Client: The target is the FeoA domain protein from Fannyhessea vaginae.

Target sequence: MQQNKTVEIHGMSGDCMPLSFMREGSVCRVCAVRGNDDTKHHITSLGFVDGALVEIISKLSGSVIVRIKGTTFGIGSEIARRIYVH

Starting nanobody sequence: EVQLLESGGGEVQPGGSLRLSCAASGFTFSSYYMSWYRQAPGKQREWVSTIDYGGTTYYAESVKGRFTISRDNAKNTLYLQMSSLRAEDTAVYYCAKNPPEIWSLDGGPFEYWGQGTLVTVKP

Modelled complex:
Amino acid sequence: MQQNKTVEIHGMSGDCMPLSFMREGSVCRVCAVRGNDDTKHHITSLGFVDGALVEIISKLSGSVIVRIKGTTFGIGSEIARRIYVH
Amino acid sequence: EVQLLESGGGEVQPGGSLRLSCAASGFTFSSYYMSWYRQAPGKQREWVSTIDYGGTTYYAESVKGRFTISRDNAKNTLYLQMSSLRAEDTAVYYCAKNPPEIWSLDGGPFEYWGQGTLVTVKP
């Protein structure tokens, strides 16, 4: 009966959306990080790696406050739109 | 080389005001988010405030309404105007350069931060 309603409508493109689109209070998983090599390295070094859990704490003027691996970060809009989650 | 030099600390009475400055060099100042952190003796470093490159400001709840972060991109200088100071504001204050559009709300600055300036609010 209980369906896997989770991350997957049809699991595809839509299955990954920019972090900035998630609602406050959501918990999601990283599916991709986009950008040039330096940007990707910075983002992944903070713990934004494939499958990592991200908790959306709050959103302010395009910035997102998130918790990942027990640490709380503020993420500006340009970076937030490069982090894809589902 | 990134250099951050804080100044403006000192002793002040409760309820007083101080303005901290941070002279920055070695990077394109206007392109980065900048933050203030502080560390009281025996305590973990805590986030105080952040300002983005567009001037949007963020504050820790404990200082909201009393502290104002600002920047002067022409002078490569970050400021923290502190008012209504309390004994619990006594700490070494650090200027920090953030990675692009990311800052820590706990755990302190990532890579680049100054030597700090001491603010003492007399009991």

Consultant: All structures and changes in binding here are computed predictions, not measurements.

Client: The first round is Ser104Leu/Leu105Gly, in the binder's CDR3 loop. Ser104 rests on target Phe73, while Leu105 touches target Ile65, Thr72 and Phe73 and shares a backbone hydrogen bond with Thr72. Would the complex be more or less stable?

Consultant: Far less stable, by prediction, with no reliable placement of the binder. Glycine removes a hydrophobic side chain and may loosen the backbone pairing, though either substitution could be responsible.

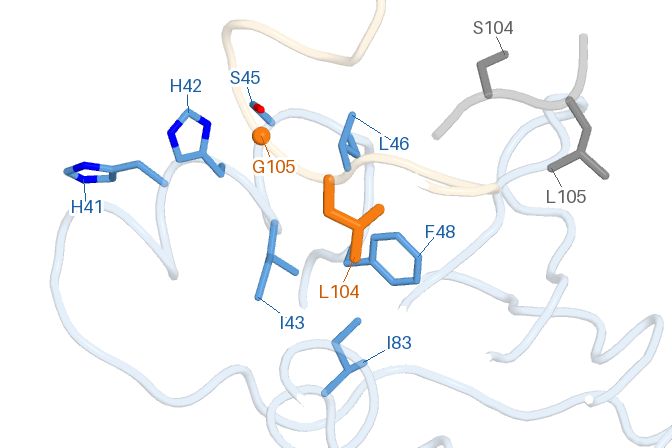
Ser104Leu/Leu105Gly laid onto the earlier pose near target His42, Leu46 and Phe48, with old side chains gray, new ones orange and target residues blue. Dashes in these pictures mark polar contacts in a single prediction; the description keeps to bonds found in a majority of the models.

Client: In CDR2, binder Tyr58 lies against target Leu60 and Ser63 and hydrogen-bonds to the serine. How does Tyr58Thr fare against the working design, still the starting sequence?

Consultant: It is predicted to fare worse. Threonine keeps the Leu60 contact but loses Ser63, probably because it is too short to span both strand residues.

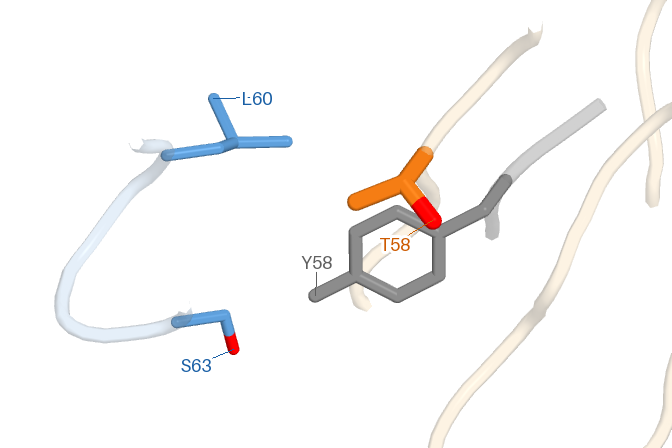
Tyr58Thr beside target Leu60 and Ser63.

Client: Tyr58Lys/Glu101Asp changes that tyrosine again, along with binder Glu101 in CDR3. The glutamate pairs backbones with target Gly76, touches Gly76, Glu78 and Ile79, and hydrogen-bonds to the helical backbone of Ser77, Glu78 and Ile79. Does complementarity improve?

Consultant: No, predicted binding worsens greatly. Lysine only grazes target Leu60, Ser61 and Ser63, and aspartate loses the Ser77 bond and the packing against Gly76. Binder Ile102 gains target Phe73, while binder Asp106 stops resting on Thr72. Losing the tyrosine ring plausibly contributes, but the two effects cannot be separated.

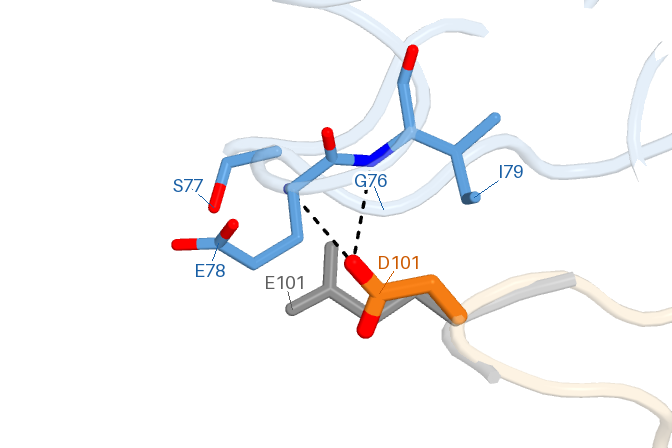
Glu101Asp beside target Gly76, Ser77, Glu78 and Ile79.

Client: Glu101Arg/Asp106Gln replaces the same glutamate and binder Asp106, which touches target Thr72 and bonds to its backbone. Would the complex gain or lose stability?

Consultant: It is expected to lose a great deal, and no convincing bound arrangement emerges. A bulky, positive arginine may suit the start of the target helix poorly, although the glutamine could also matter.

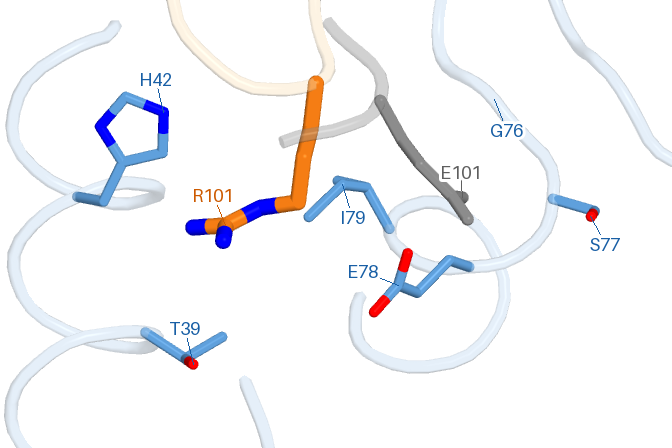
Glu101Arg with target Thr39, His42 and Gly76 through Ile79.

Client: Binder Ile102 sits against target Leu46, Ile75 and Ile79. How does Tyr58Ser/Ile102Gln fare, changing both it and the tyrosine over target Leu60 and Ser63?

Consultant: Far worse in the prediction, which leaves the binder's position uncertain. Glutamine brings a polar amide to a hydrophobic patch and serine removes a ring, so two separate contact sites may suffer at once.

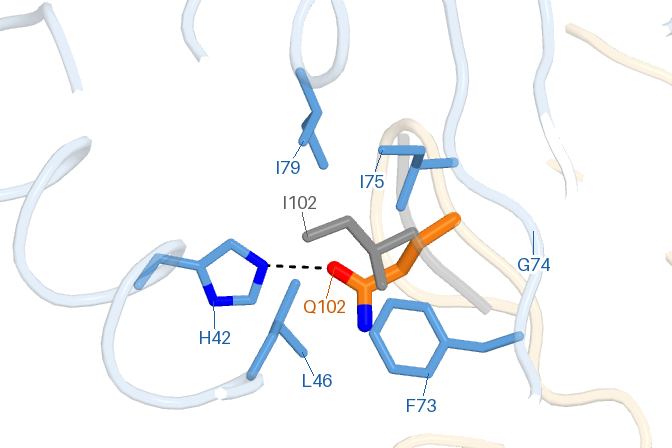
Ile102Gln among target Leu46, Phe73, Ile75 and Ile79.

Client: Does Ile102His alone improve the fit to that hydrophobic patch?

Consultant: No, modelled binding worsens. Histidine still reaches target Leu46, Ile75 and Ile79, but binder Tyr33 and Glu101 no longer pack against target Gly76, and Glu101 loses its bond to Ser77. The flat, more polar ring probably sits differently and shifts its neighbours.

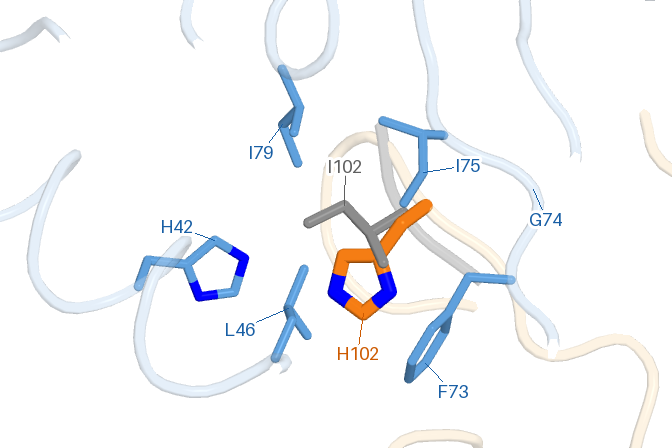
Ile102His among target Leu46, Ile75 and Ile79.

Client: Binder Thr56, in CDR2, has no lasting target contact, and binder Ser104 touches target Phe73. With Thr56Ile/Ser104Asn, would the complex be more or less stable?

Consultant: More stable, as computed, so both substitutions enter the working design. Ile56 brushes target Ser61, Asn104 stays on Phe73, and binder Asp106 gains a hydrogen bond to target Thr72. Extra surface in CDR2 or a better seated CDR3 could explain it; neither substitution is tested alone.

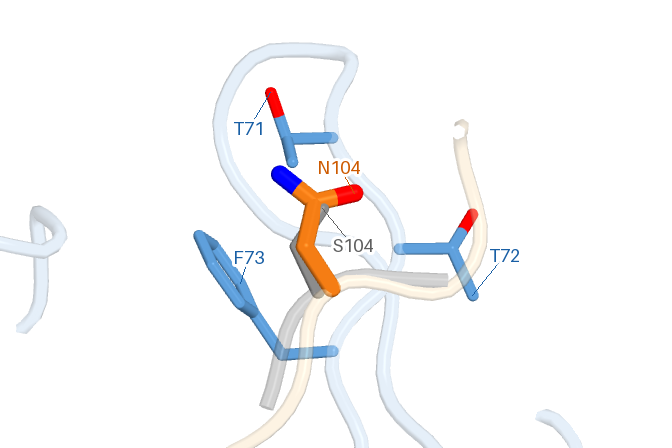
Ser104Asn beside target Thr71, Thr72 and Phe73.

Client: Tyr53Ala/Glu101Val changes binder Tyr53, a CDR2 residue without a consistent contact, and the glutamate against target Gly76, Glu78 and Ile79. How does it compare with the new working design?

Consultant: It is predicted to fare far worse, without a dependable pose. Valine branches close to the backbone and might disturb the pairing with Gly76, but the alanine's share is unknown.

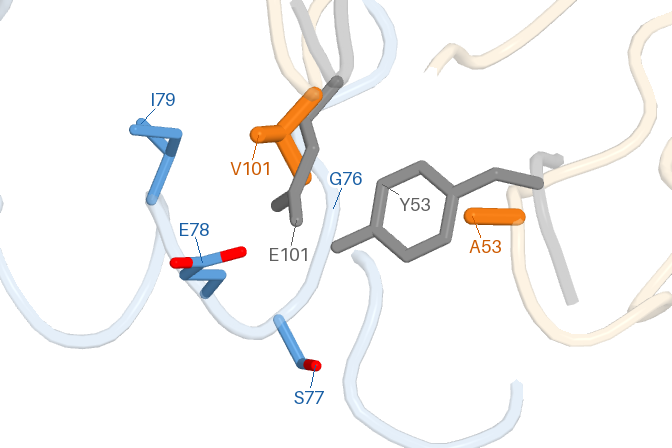
Tyr53Ala/Glu101Val with target Gly76 through Ile79.

Client: Binder Trp103, in CDR3, covers target Ile65 and Gly74 and pairs its backbone with Gly74. Does Trp103Thr improve complementarity?

Consultant: No, expected binding falls sharply, and the binder cannot be placed with confidence. Because Gly74 has no side chain, it likely leaves room on the target's sheet that a broad indole fills and threonine cannot.

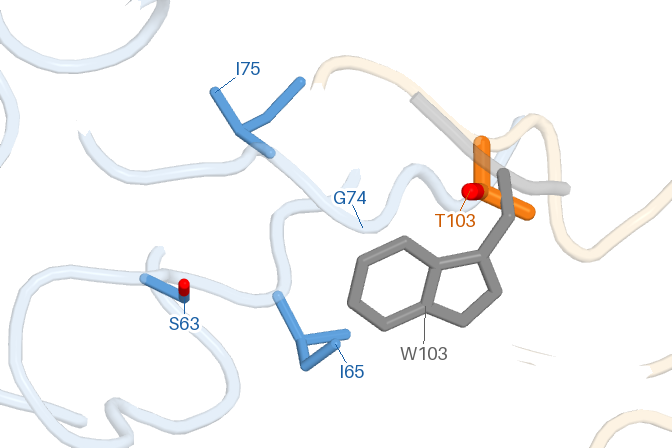
Trp103Thr with target Ser63, Ile65, Gly74 and Ile75.

Client: Neither Asp52 nor Tyr53 in the binder's CDR2 holds a regular contact with the target. Would Asp52Asn/Tyr53Thr make the complex more or less stable?

Consultant: More stable, by prediction, and both are carried forward. Neither new residue keeps a target contact, though binder Trp103 gains target Ser63 and binder Ile102 loses a contact it has with target His42 in the preceding design. The contacts do not clearly explain the gain. Removing a negative charge in the vicinity of target Glu78 is one possibility.

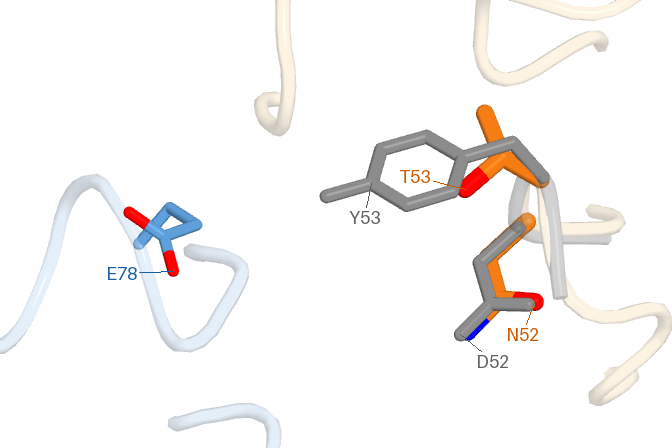
Asp52Asn/Tyr53Thr with target Glu78.

Client: In CDR3, the backbone of binder Pro100 hydrogen-bonds to target His42. How does Pro100Phe fare?

Consultant: About equally in the prediction, so proline stays. Phenylalanine lies against target Asp38, Thr39 and His42, but the hydrogen bond goes, as does binder Trp103's contact with target Ser63. The gains and losses may cancel.

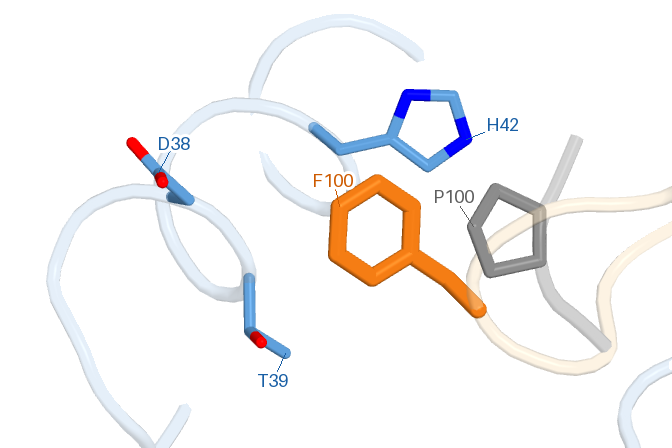
Pro100Phe beside target Asp38, Thr39 and His42.

Client: Pro100Gln/Glu101Val alters the proline bonded to target His42 and the glutamate bonded to target Gly76 through Ile79. Does the interface fit better?

Consultant: No, computed binding is much weaker, with no trustworthy pose. Both variants containing Val101 do badly, which casts suspicion on valine, but each carries another substitution.

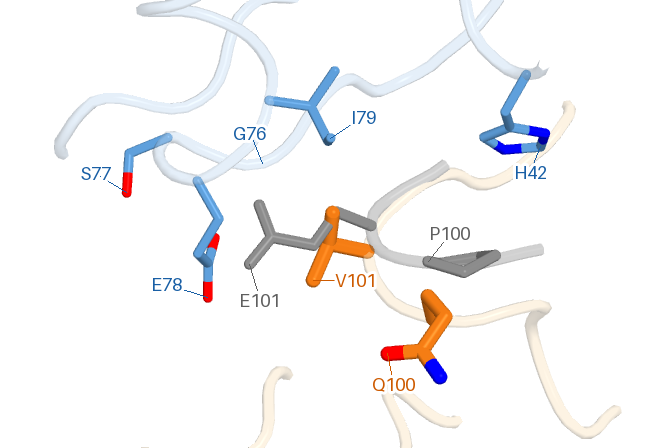
Pro100Gln/Glu101Val with target His42 and Gly76 through Ile79.

Client: Binder Asn98, in CDR3, makes no persistent target contact. Would Asn98His raise or lower the stability of the complex?

Consultant: It lowers predicted stability greatly. Histidine makes no lasting contact either, yet binder Pro100 loses its bond to target His42, and binder Glu101 loses its Gly76 packing and Ser77 bond. This suggests that Asn98 helps shape the loop that presents those residues.

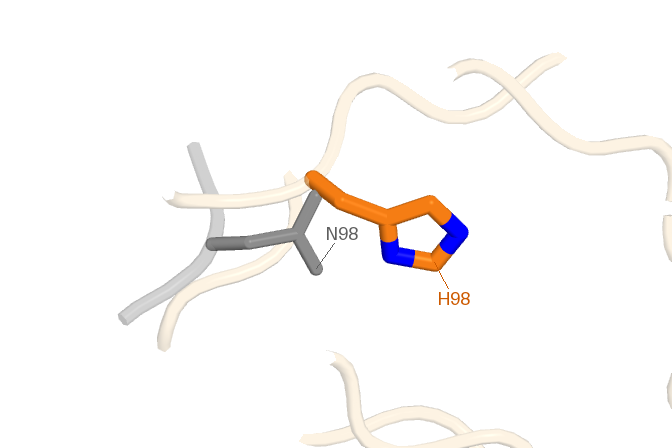
Asn98His, with no target residue near enough to be drawn.

Client: Binder Glu101 still pairs with target Gly76, touches Gly76, Glu78 and Ile79, and bonds to the helix backbone. How does Glu101Gly fare?

Consultant: It is predicted to fare better and joins the working design. Glycine retains only the backbone bond to Gly76. Binder Tyr33 gains a hydrogen bond to target Glu78, and binder Pro99 settles against target His42 as Pro100 loses its bond there.

The glutamate side chain is therefore dispensable in this design, despite its hydrogen bonds. Glycine may let the loop settle or relieve repulsion from Glu78. Aspartate would keep that charge, and arginine or valine might crowd the site.

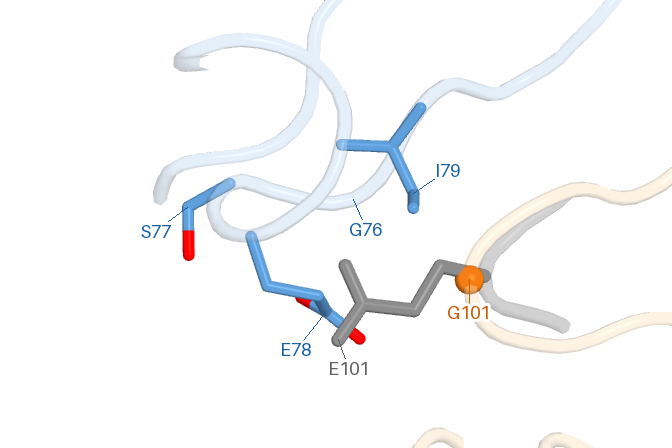
Glu101Gly beside target Gly76, Ser77, Glu78 and Ile79.

Client: Binder Trp103 now spans target Ser63, Ile65 and Gly74, keeping its backbone bond to Gly74. Does Trp103Leu improve complementarity?

Consultant: No, modelled binding worsens greatly, and no clear docking position remains. With threonine also doing badly, the site seems to need the size and flatness of the indole as well as its hydrophobicity.

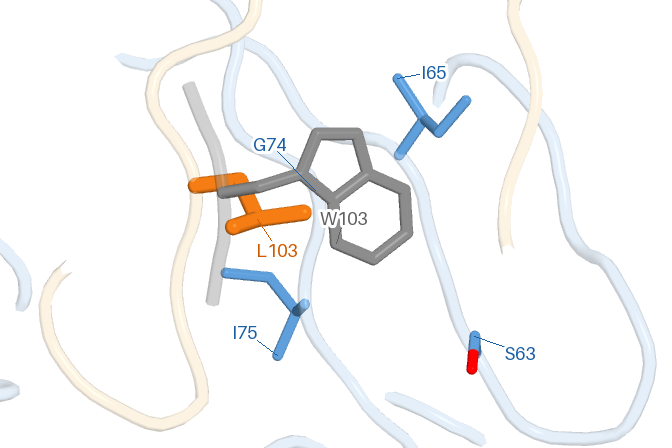
Trp103Leu with target Ser63, Ile65, Gly74 and Ile75.

Client: Binder Tyr58 still touches target Leu60 and Ser63 and bonds to the latter. With Tyr58Ser alone, would the complex be more or less stable?

Consultant: Less stable, as predicted. Serine only skims Leu60 and loses Ser63. As with threonine, a hydroxyl apparently does little without the ring that gives it reach.

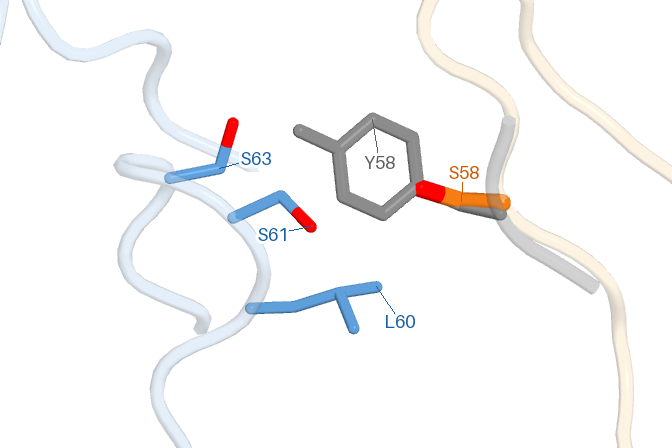
Tyr58Ser beside target Leu60, Ser61 and Ser63.

Client: Which design comes out best overall?

Consultant: The one carrying Asp52Asn/Tyr53Thr/Thr56Ile/Glu101Gly/Ser104Asn. Its predicted binding is far better than that of the starting nanobody, and its interface is modelled with confidence.

Final sequence: EVQLLESGGGEVQPGGSLRLSCAASGFTFSSYYMSWYRQAPGKQREWVSTINTGGITYYAESVKGRFTISRDNAKNTLYLQMSSLRAEDTAVYYCAKNPPGIWNLDGGPFEYWGQGTLVTVKP

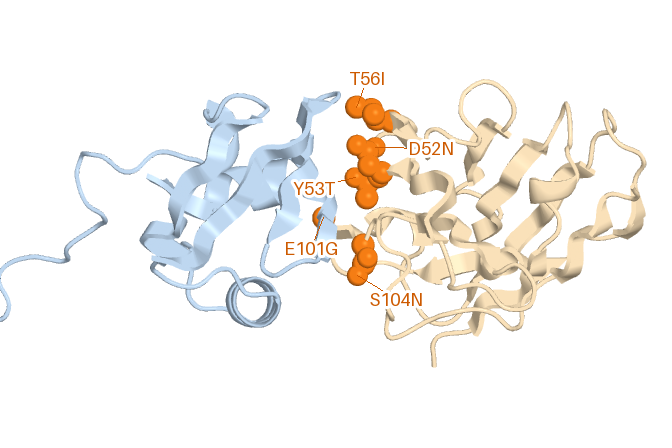
The whole final complex, with the target pale blue, the binder pale orange and side chains that differ from the start as orange spheres.

Client: What does this target want from a binder?

Consultant: The predictions favor a CDR3 that runs along the target's strand, with binder Gly101, Trp103 and Leu105 making backbone hydrogen bonds to target Gly76, Gly74 and Thr72, respectively. On that frame they favor an aliphatic isoleucine at 102 against target Leu46, Phe73, Ile75 and Ile79, a broad tryptophan at 103 over Ser63, Ile65 and Gly74, and glycine at 101. Binder Asn104, Leu105 and Asp106 cover target Thr72 and Phe73 with a mix of packing and hydrogen bonds, though the evidence for these side chains comes only from paired substitutions.

Outside CDR3, they favor tyrosine at binder position 58, long enough to reach both target Leu60 and Ser63. Binder Tyr33 bonds to target Glu78 and binder Ile56 rests on Ser61, while the binder's Asn52 and Thr53 are favored as a pair without steady contacts.

They disfavor smaller residues at binder positions 58 and 103, polar ones at 102, and histidine at 98, where the effect seems to pass through the loop's shape. Aspartate, arginine or valine at 101 and glycine at 105 are also suspect, although none is tested alone.